An antibody approaching this site on a type II toxin-antitoxin system RelE/ParE family toxin from Streptomycetaceae faced a mixed chemical problem. A loop presented phenylalanine, proline and leucine, which invite nonpolar contact, while the neighboring helix and strands carried arginines and acidic residues, which are costly to bury without polar partners. The starting antibody Fv had to accommodate both kinds of surface at once.

Target sequence: MAGGGPGAGYSIEIGPEVREWLQQCPLPEYRAVERAADRLVEDGELLSFPLSSHLGGGLRELRVGPMRITYWLAPGRRAVLADGLP

Starting Fv: VH: QVQLVQSGAEVKKPGSSVKVSCKASGGTISKYIISWVRQAPGQGLEWMGWILDEFLQKNYAQKFQGRVIITADESSNTAYMELNSLKSEDTAVYYCAKSDYGRGGGSYRGYGFAFDIWGQGTMVTVSS VL: DIVLTQTPLSLPVSLGDQASISCRSSQSLLDSEGNIYLHWYLQKPGQSPKLLIYKVSNRASGVPDRFSGSGSGTDFTLKISRVEAEDLGVYFCSQKFGDGPITFGAGTKLELK

A model of the two together, with the target as the first chain:
């Protein structure tokens, strides 16, 4: 289950570049991203290495297999997944 | 009560390969960071690499890049370390060890690659 | 790579002594989030290492309170308030900093005089 659910945790917003990457990736990698997103919903700003790293300026990177998904934490407990690189 | 049980001792010739197994009980291998650490006789500890299979991540120490392959198999709940092109200086006890990961700060659970459970070690001897 | 320098390399003691082991890193281990991933292990003869202290000062499960860790930046200390026979062996510190490699100190052998 990709993205956030209702409640106290973060919600996940997926930008078009990340959506395109997810449509093209193998199923095991897609499911690993779903699990990572679930952890991001639960942990928010506390998500840490090796699953997440800071890129500076409030920008972060979610790390799943060969994929690096750039994200930032927005007001209202929103996590915005903006760009992906293999 | 997580336990890690490793495969038995091996004697190898130079140029060959070894594959050491590390089976978990009381937990799911794919949900841990599994690291491989070796210790040559009378020497200290040397990190070789780690795997976090749940998120398809691996990392190898630069010294072993190209010679080491770390994998995990969730169906058998076992992690593996294969070291290729063996040399006599690869003679060592090879350990697998686990770390948890998750929320930092305030939690007593270990982050930052604290190895809270170790396998019993596998002696690999490389000699002609 | 971050080098961890342990002193002393050998520490002869009598049972009941207080013991102190130093680990100094080649650079600060304080990361951008305020964490220090400096850990201590004991390896008894013929055994695997066992975690004693994680993140500078936190005792691992089952570790007696006679073990304590302290330090900041580059200087870290493991103390044993009253050495018992079961405490003899080799003590290692380890570190993790960012996405860099894990490194260990060379070890300190705690042994009877």

All structures and binding effects described here were computed, and none was measured. Numbering runs sequentially along each chain rather than following an antibody scheme. Binder residues are marked VH or VL, and unmarked residues belong to the target. Each mutant was built on and compared with the baseline, the best design up to that point.

## Mutant 1: VH I33Y

VH I33, in CDR-H1, rested against the target's P50. Its replacement with tyrosine was flagged as probably binding more loosely than the starting design, which remained the baseline.

The tyrosine still met P50, and VH F113 now did too. However, VH Q57 lost its hydrogen bond to the P50 backbone and its packing against R63, and VL E33 lost a hydrogen bond to H54. The larger ring may have disturbed how its neighbors sat.

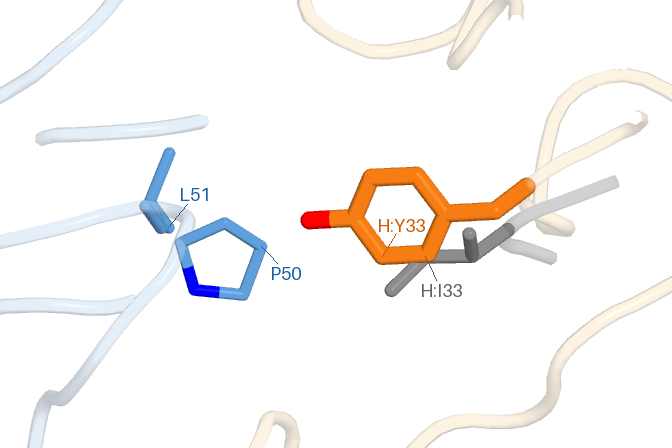
VH I33Y is shown near target P50 and L51, with the old side chain gray, the new one orange and target residues blue, as in all the close-ups. Dashes in these pictures mark polar contacts in a single prediction; the description keeps to bonds found in a majority of the models.

## Mutant 2: VH I29V + G110N

Neither VH I29 in CDR-H1 nor VH G110 in CDR-H3 made lasting contact with the target. The double mutant was predicted to bind better and became the baseline.

VH V29 stayed out of contact, while VH N110 hydrogen-bonded to S48. VH Y101 gained a hydrogen bond to the S48 backbone and settled against P50 and L51, although VH Q57 stopped packing against R63. A closer fit of CDR-H3 to the target loop was a plausible cause, but neither mutation was tested alone.

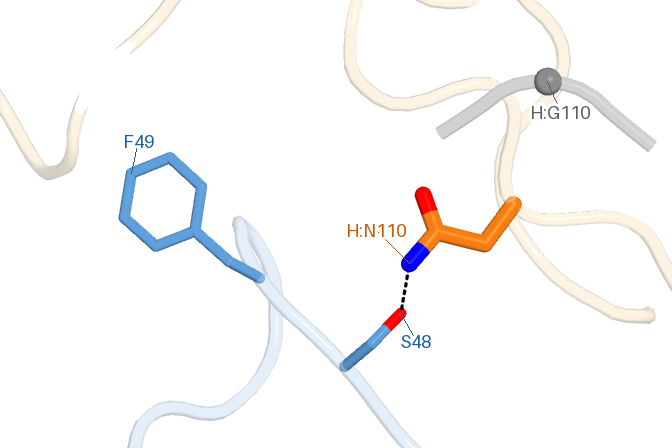
VH G110N is shown beside target S48 and F49, with the old binder laid onto the new pose.

## Mutant 3: VL S32T

VL S32, in CDR-L1, only grazed the target's H54. Upon its mutation to threonine, the complex was predicted to form about as readily, and the baseline stood.

The threonine grazed H54 just as lightly. At this edge of the interface, an extra methyl group apparently found little to bury or bump into.

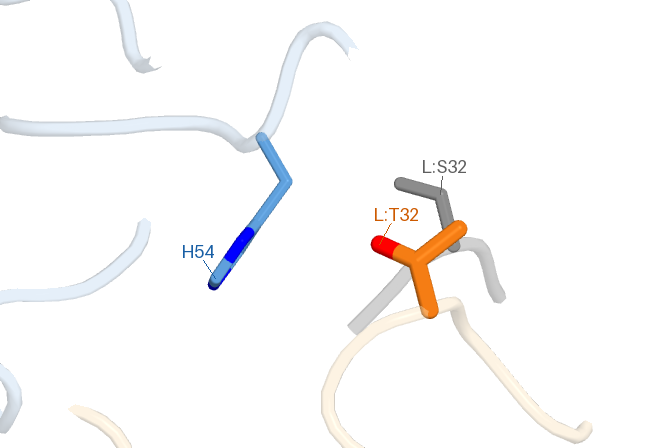
VL S32T is shown next to target H54.

## Mutant 4: VH Y101R + G104S

In CDR-H3, VH Y101 hydrogen-bonded through its backbone to R39, bonded to the S48 backbone and lay against P50 and L51. VH G104 had no regular partner. The binder bearing both mutations was expected to stick less well than the baseline and was set aside.

VH R101 lost the tyrosine's contacts and brought a positive charge close to R39, while VH S104 engaged nothing. Lost packing and charge repulsion offered the likeliest explanation, though the serine's share was not isolated.

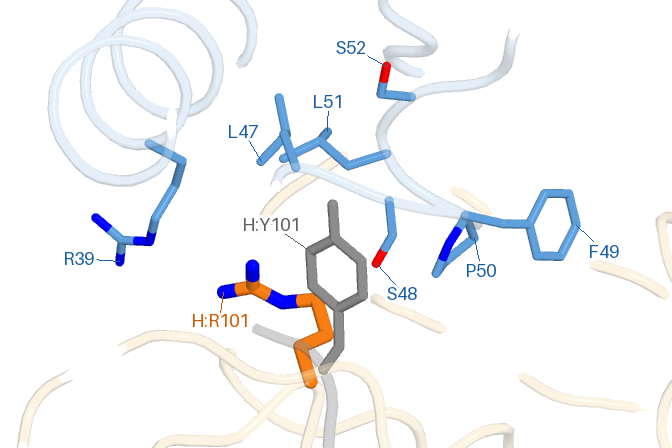
VH Y101R is shown with target R39 and the stretch from L47 to S52.

## Mutant 5: VH G102Y + VL K96Y

VH G102, in CDR-H3, brushed R39, and VL K96, in CDR-L3, brushed F49. The pair of tyrosines was flagged as probably weakening binding and was not kept.

VL Y96 leaned against F49, but VH Y102 found no stable contact. VH Y101 and VH N110 lost their hydrogen bonds to S48, and VH F113 left P50. Glycine permits backbone shapes that other residues resist, so replacing it may have unsettled CDR-H3, although either mutation could have contributed.

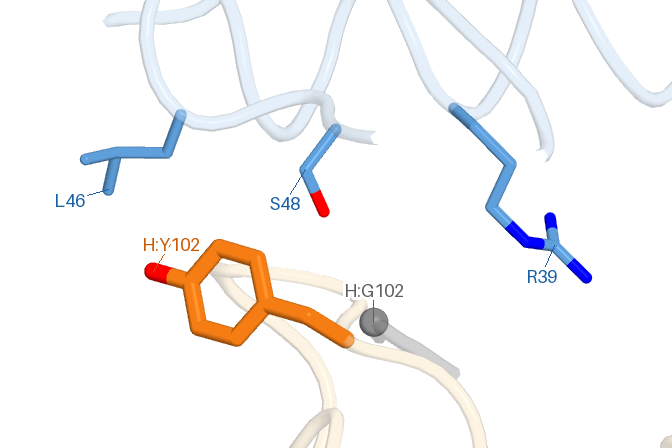
VH G102Y is shown with target R39, L46 and S48.

## Mutant 6: VH W50L + VL E33T

VH W50, in CDR-H2, lay against P50, and VL E33, in CDR-L1, against H54. This mutant brought neither gain nor loss in predicted binding, leaving the baseline unchanged.

VH L50 reached both F49 and P50, whereas VL T33 lost touch with the target. VH L52 picked up P50 and VH N59 picked up F49, but VH Q57 and VH N110 lost their hydrogen bonds. New nonpolar contact may have roughly offset the polar losses.

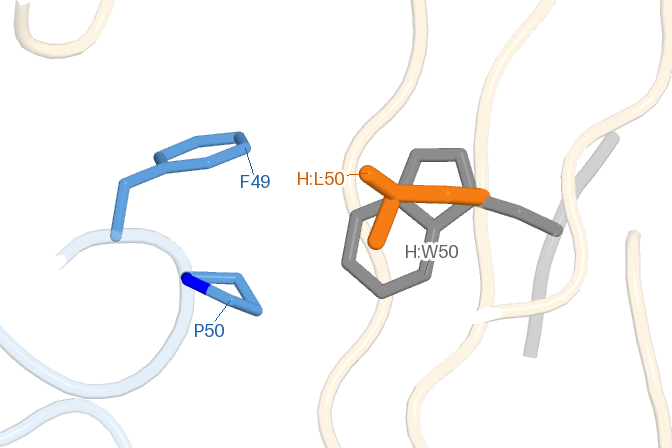
VH W50L is shown beside target F49 and P50.

## Mutant 7: VH W50E + Y108F

This mutant again replaced VH W50 over P50, together with VH Y108, a CDR-H3 residue that touched D43 and L46. Upon these mutations, the modelled complex formed about as readily as before, and neither was carried forward.

Neither new side chain held a contact. VH I33 also left P50, and the hydrogen bonds from VH Y101 and VH N110 to S48 disappeared. The contacts did not explain the neutral result, but it suggested that both original rings were dispensable.

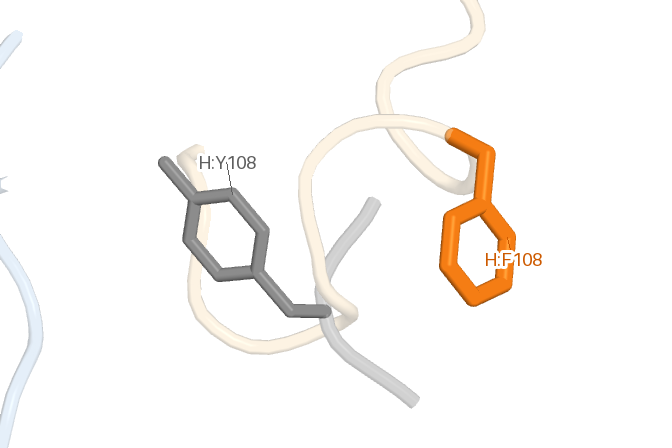
VH Y108F is shown with the old binder laid onto the new pose and no target residue close enough to be drawn.

## Mutant 8: VH F55I + Y108H

VH F55, in CDR-H2, nestled against R35, A36, R39 and L51 and shared a backbone hydrogen bond with G65. VH Y108 touched D43 and L46. The binder bearing isoleucine and histidine at these positions was predicted to stick worse and was discarded.

VH I55 kept L51 and the G65 bond but no longer reached the helix. VH H108 made no lasting contact, and the hydrogen bonds to S48 were lost. Since mutant 7 had given up the VH Y108 contacts without a net penalty, the missing phenylalanine was the stronger suspect.

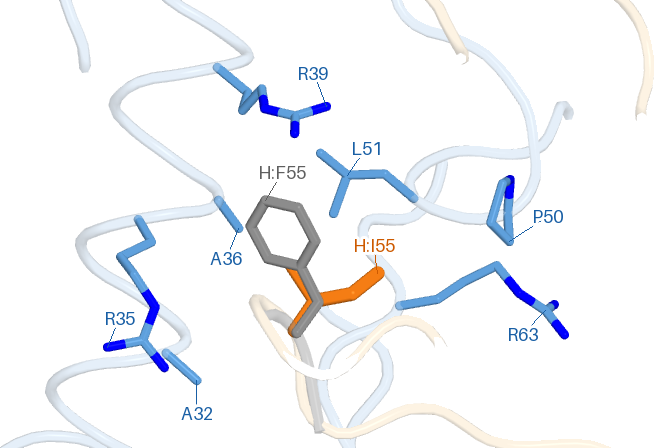
VH F55I is shown among target A32, R35, A36, R39, P50, L51 and R63.

## Mutant 9: VH I33R + VL K96N

VH I33 sat against P50, while VL K96 made only glancing contact with F49. This combination was flagged as probably binding far more loosely than the baseline and was rejected.

VH R33 merely skimmed F49, and VL N96 touched nothing. VH W50 lost P50, and VH Y101 lost L51 and its bond to S48. A long, charged side chain probably suited this nonpolar spot poorly. That agreed with mutant 1 in favoring the compact isoleucine, though the VL mutation may have added to the loss.

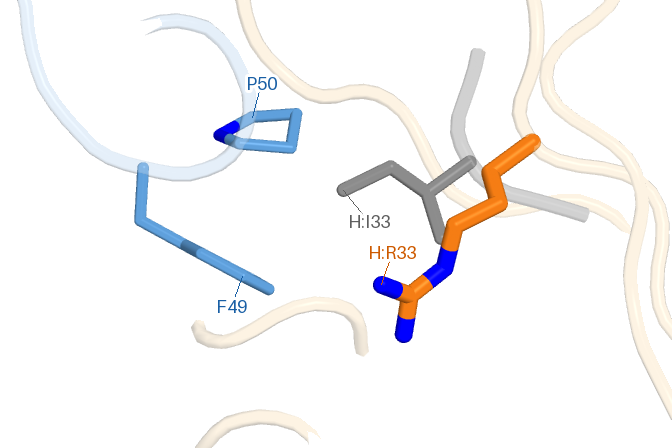
VH I33R is shown near target F49 and P50.

## Mutant 10: VH L56T + Y108R

VH L56, in CDR-H2, covered E29 and A32 on the target helix, and VH Y108 touched D43 and L46. The mutant was predicted to bind much worse and was dropped.

VH T56 left the helix residues and instead lay against G65, with a hydrogen bond between their backbones. VH R108 found no partner, VH F113 left P50, and VL D99 lost a salt bridge to R63. Threonine was probably too short to reach the helix, and the added arginine may have been unwelcome near an arginine-rich site.

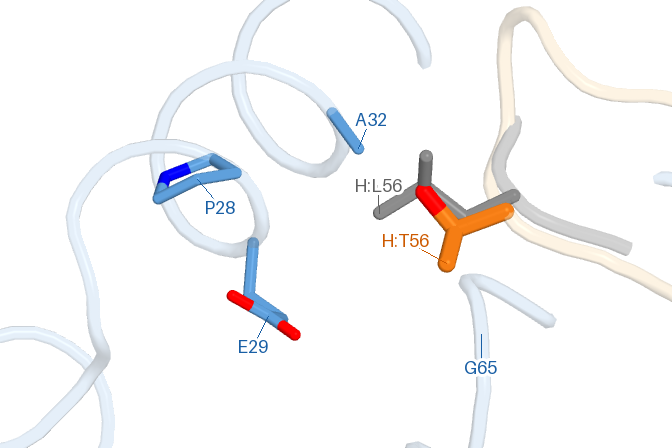
VH L56T is shown with target P28, E29, A32 and G65.

## Mutant 11: VH L56V + VL D99Y

VH L56 covered E29 and A32, while VL D99, in CDR-L3, touched F49 and formed a salt bridge with R63. Upon both mutations, the complex was computed to form less readily, so the baseline held.

Like threonine, VH V56 traded the helix for G65. VL Y99 lay against F49, P50 and R63 and hydrogen-bonded to R63 and the P50 backbone. Yet the salt bridge was gone, VH W50 lost P50, and the bonds to S48 vanished. Both short, branched replacements for VH L56 had now accompanied predicted losses, suggesting that leucine's reach mattered.

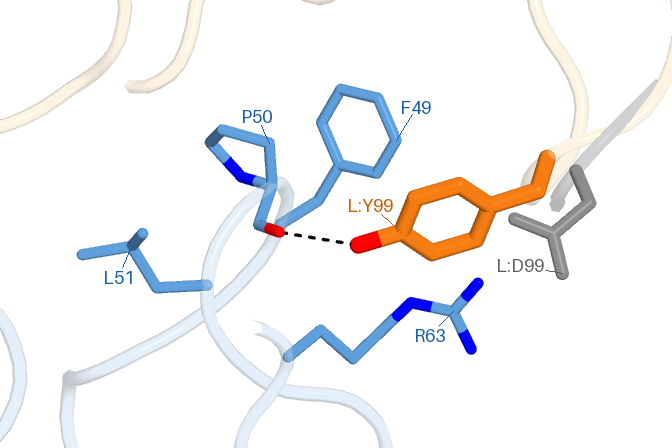
VL D99Y is shown with target F49, P50, L51 and R63.

## Mutant 12: VH E54D + VL K96R

VH E54, in CDR-H2, lay against R35, hydrogen-bonded to it through its own backbone and formed a salt bridge with R39. VL K96 brushed F49. The binder bearing these charge-preserving mutations was expected to stick as well as the baseline and did not replace it.

VH D54 kept the R35 contacts and switched its salt bridge to that arginine. VL R96 settled against F49, while VL D99 left it, VH F113 left P50 and VH N110 lost its S48 bond. Either helix arginine seemed an adequate partner for an acid.

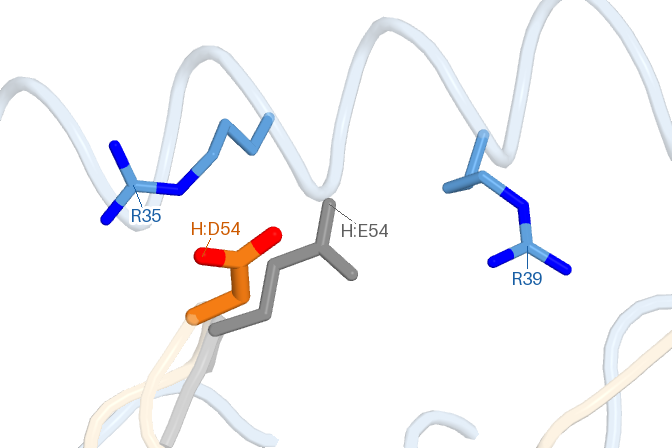
VH E54D is shown beside target R35 and R39.

## Mutant 13: VH E54G

This single mutation removed the VH E54 side chain, which touched R35 and paired with R39. It was flagged as probably binding more loosely and was not retained.

The backbone hydrogen bond to R35 survived, but the packing and salt bridge did not, and VH Y101 lost its bond to S48. Together with mutant 12, this suggested that an acidic side chain helped here, although glycine's flexibility could also have carried a cost.

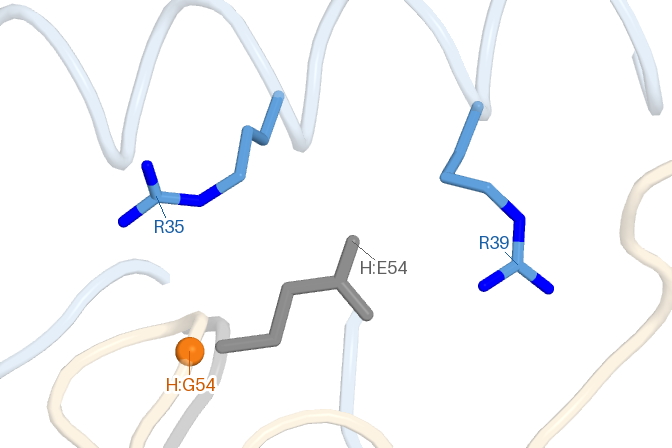
VH E54G is shown beside target R35 and R39.

## Mutant 14: VH Y108S + VL Y37N

VH Y108 touched D43 and L46, whereas VL Y37, in CDR-L1, had no consistent target contact. This mutant was predicted to bind better and was kept as the new baseline.

Neither new residue engaged the target, but VL E33 gained contact with S48 and a hydrogen bond to the F49 backbone. Removing bulky rings may have let CDR-L1 approach the target loop. Any such effect was indirect and could not be assigned to either mutation alone.

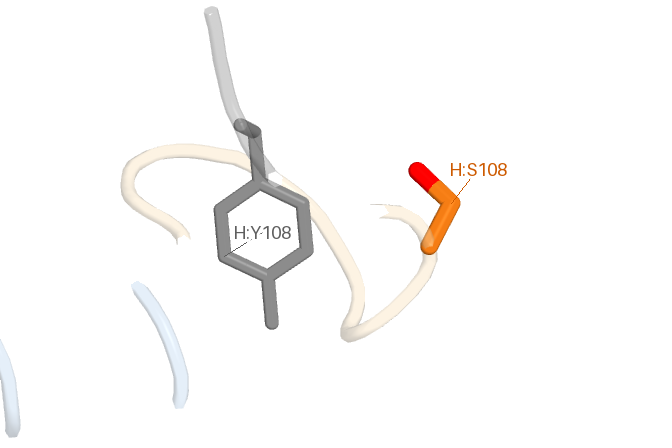
VH Y108S is shown with the old binder laid onto the new pose and no target residue near enough to be drawn.

## Mutant 15: VH F55S

VH F55 spanned R35, A36, R39 and L51, with its backbone bonded to G65. Upon mutation to serine, the complex was predicted to form far less readily, and the phenylalanine stayed.

VH S55 touched only A32, and the binder shifted on the target. VH E54 lost its bonds to R35 and R39, and VH I33 left P50. New contacts, including a salt bridge from VH K31 to E42, evidently did not compensate. This single mutation supported the suspicion from mutant 8 that the ring anchored the binder between helix and loop.

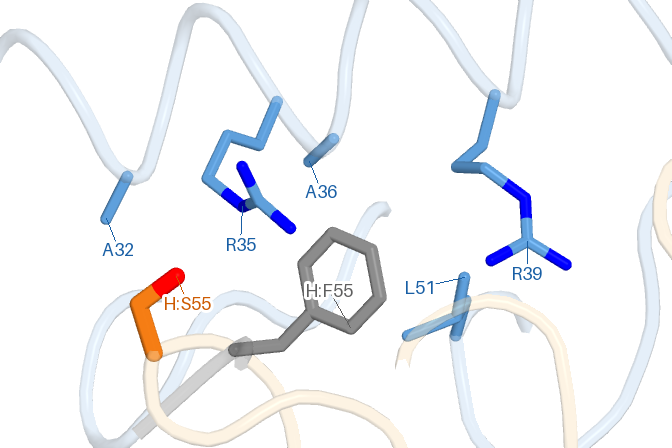
VH F55S is shown among target A32, R35, A36, R39 and L51.

## Mutant 16: VH Q57L

VH Q57, in CDR-H2, touched P50 and hydrogen-bonded to the backbones of P50 and R63. The binder bearing leucine here was predicted to stick better and became the baseline.

VH L57 gave up those bonds but fitted against P50, R63 and V64, and VH W50 gained contact with F49. Proline, valine and the hydrocarbon stem of an arginine can form a nonpolar surface. Covering it was probably worth more than glutamine's hydrogen bonds, which have to compete with water.

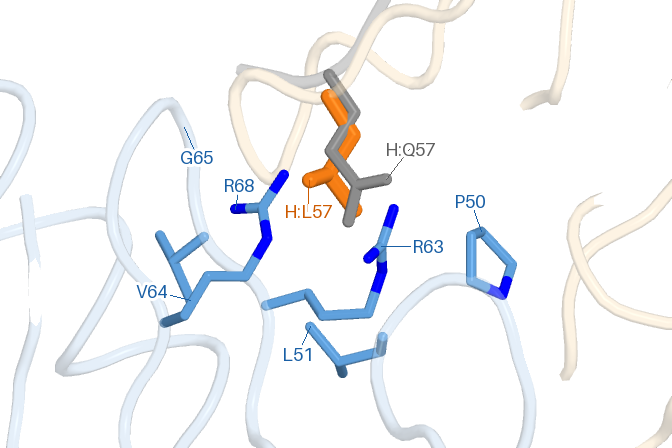
VH Q57L is shown with target P50, L51, R63, V64, G65 and R68.

## Mutant 17: VH L57M + G104Y

VH L57 fitted against P50, R63 and V64, while VH G104 lightly touched R39 and E42. This pair was flagged as probably binding far more loosely and was not adopted.

VH M57 kept P50 and R63 but lost V64, and VH Y104 made no stable contact. VL D99 gained a salt bridge to R63, but VH W50 left F49, and the backbone bonds from VH L56 to G65 and VH G102 to R39 disappeared. A poorer fit by methionine, a distorted CDR-H3, or both could have been responsible.

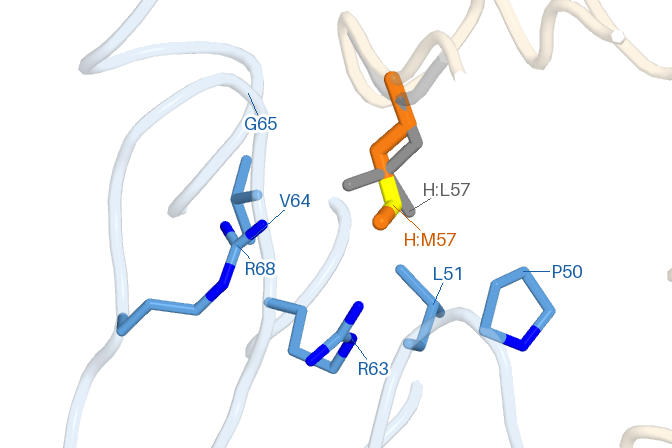
VH L57M is shown with target P50, L51, R63, V64, G65 and R68.

## The final design and what the target favored

The best design was mutant 16, carrying VH I29V + Q57L + Y108S + G110N and VL Y37N. It was predicted to bind far better than the starting Fv, with a confidently modelled interface.

Final Fv: VH: QVQLVQSGAEVKKPGSSVKVSCKASGGTVSKYIISWVRQAPGQGLEWMGWILDEFLLKNYAQKFQGRVIITADESSNTAYMELNSLKSEDTAVYYCAKSDYGRGGGSSRNYGFAFDIWGQGTMVTVSS VL: DIVLTQTPLSLPVSLGDQASISCRSSQSLLDSEGNINLHWYLQKPGQSPKLLIYKVSNRASGVPDRFSGSGSGTDFTLKISRVEAEDLGVYFCSQKFGDGPITFGAGTKLELK

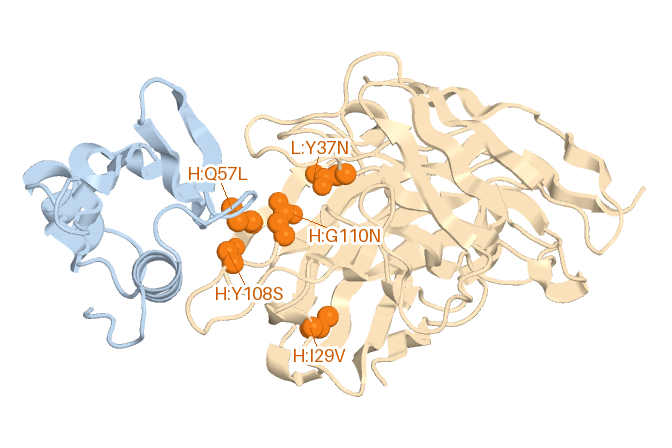
The whole final complex is shown with the target pale blue, the binder pale orange and side chains that differ from the start as orange spheres.

The predictions favored a nonpolar core in CDR-H2: an aromatic ring at VH 55 between the helix and L51, leucine at VH 56 reaching E29 and A32, and leucine at VH 57 over P50, R63 and V64. Backbone hydrogen bonds to G65 accompanied this packing. Around the target's F49 and P50, they favored compact VH I33 and aromatic VH Y101, with VH F113 also in contact. VH 50 was more forgiving.

An acid was preferred to glycine at VH 54, near R35 and R39, although the final model retained only its backbone bond. VH N110 beside S48 and small polar residues at VH 108 and VL 37 belonged to favorable pairs, so their individual value remained uncertain.

The predictions argued most clearly against removing the ring at VH 55 or enlarging VH 33. With less certainty, because those mutations came in pairs, they also disfavored shortening VH 56, placing a positive charge beside R39, and replacing the glycines at VH 102 and VH 104 with bulky side chains.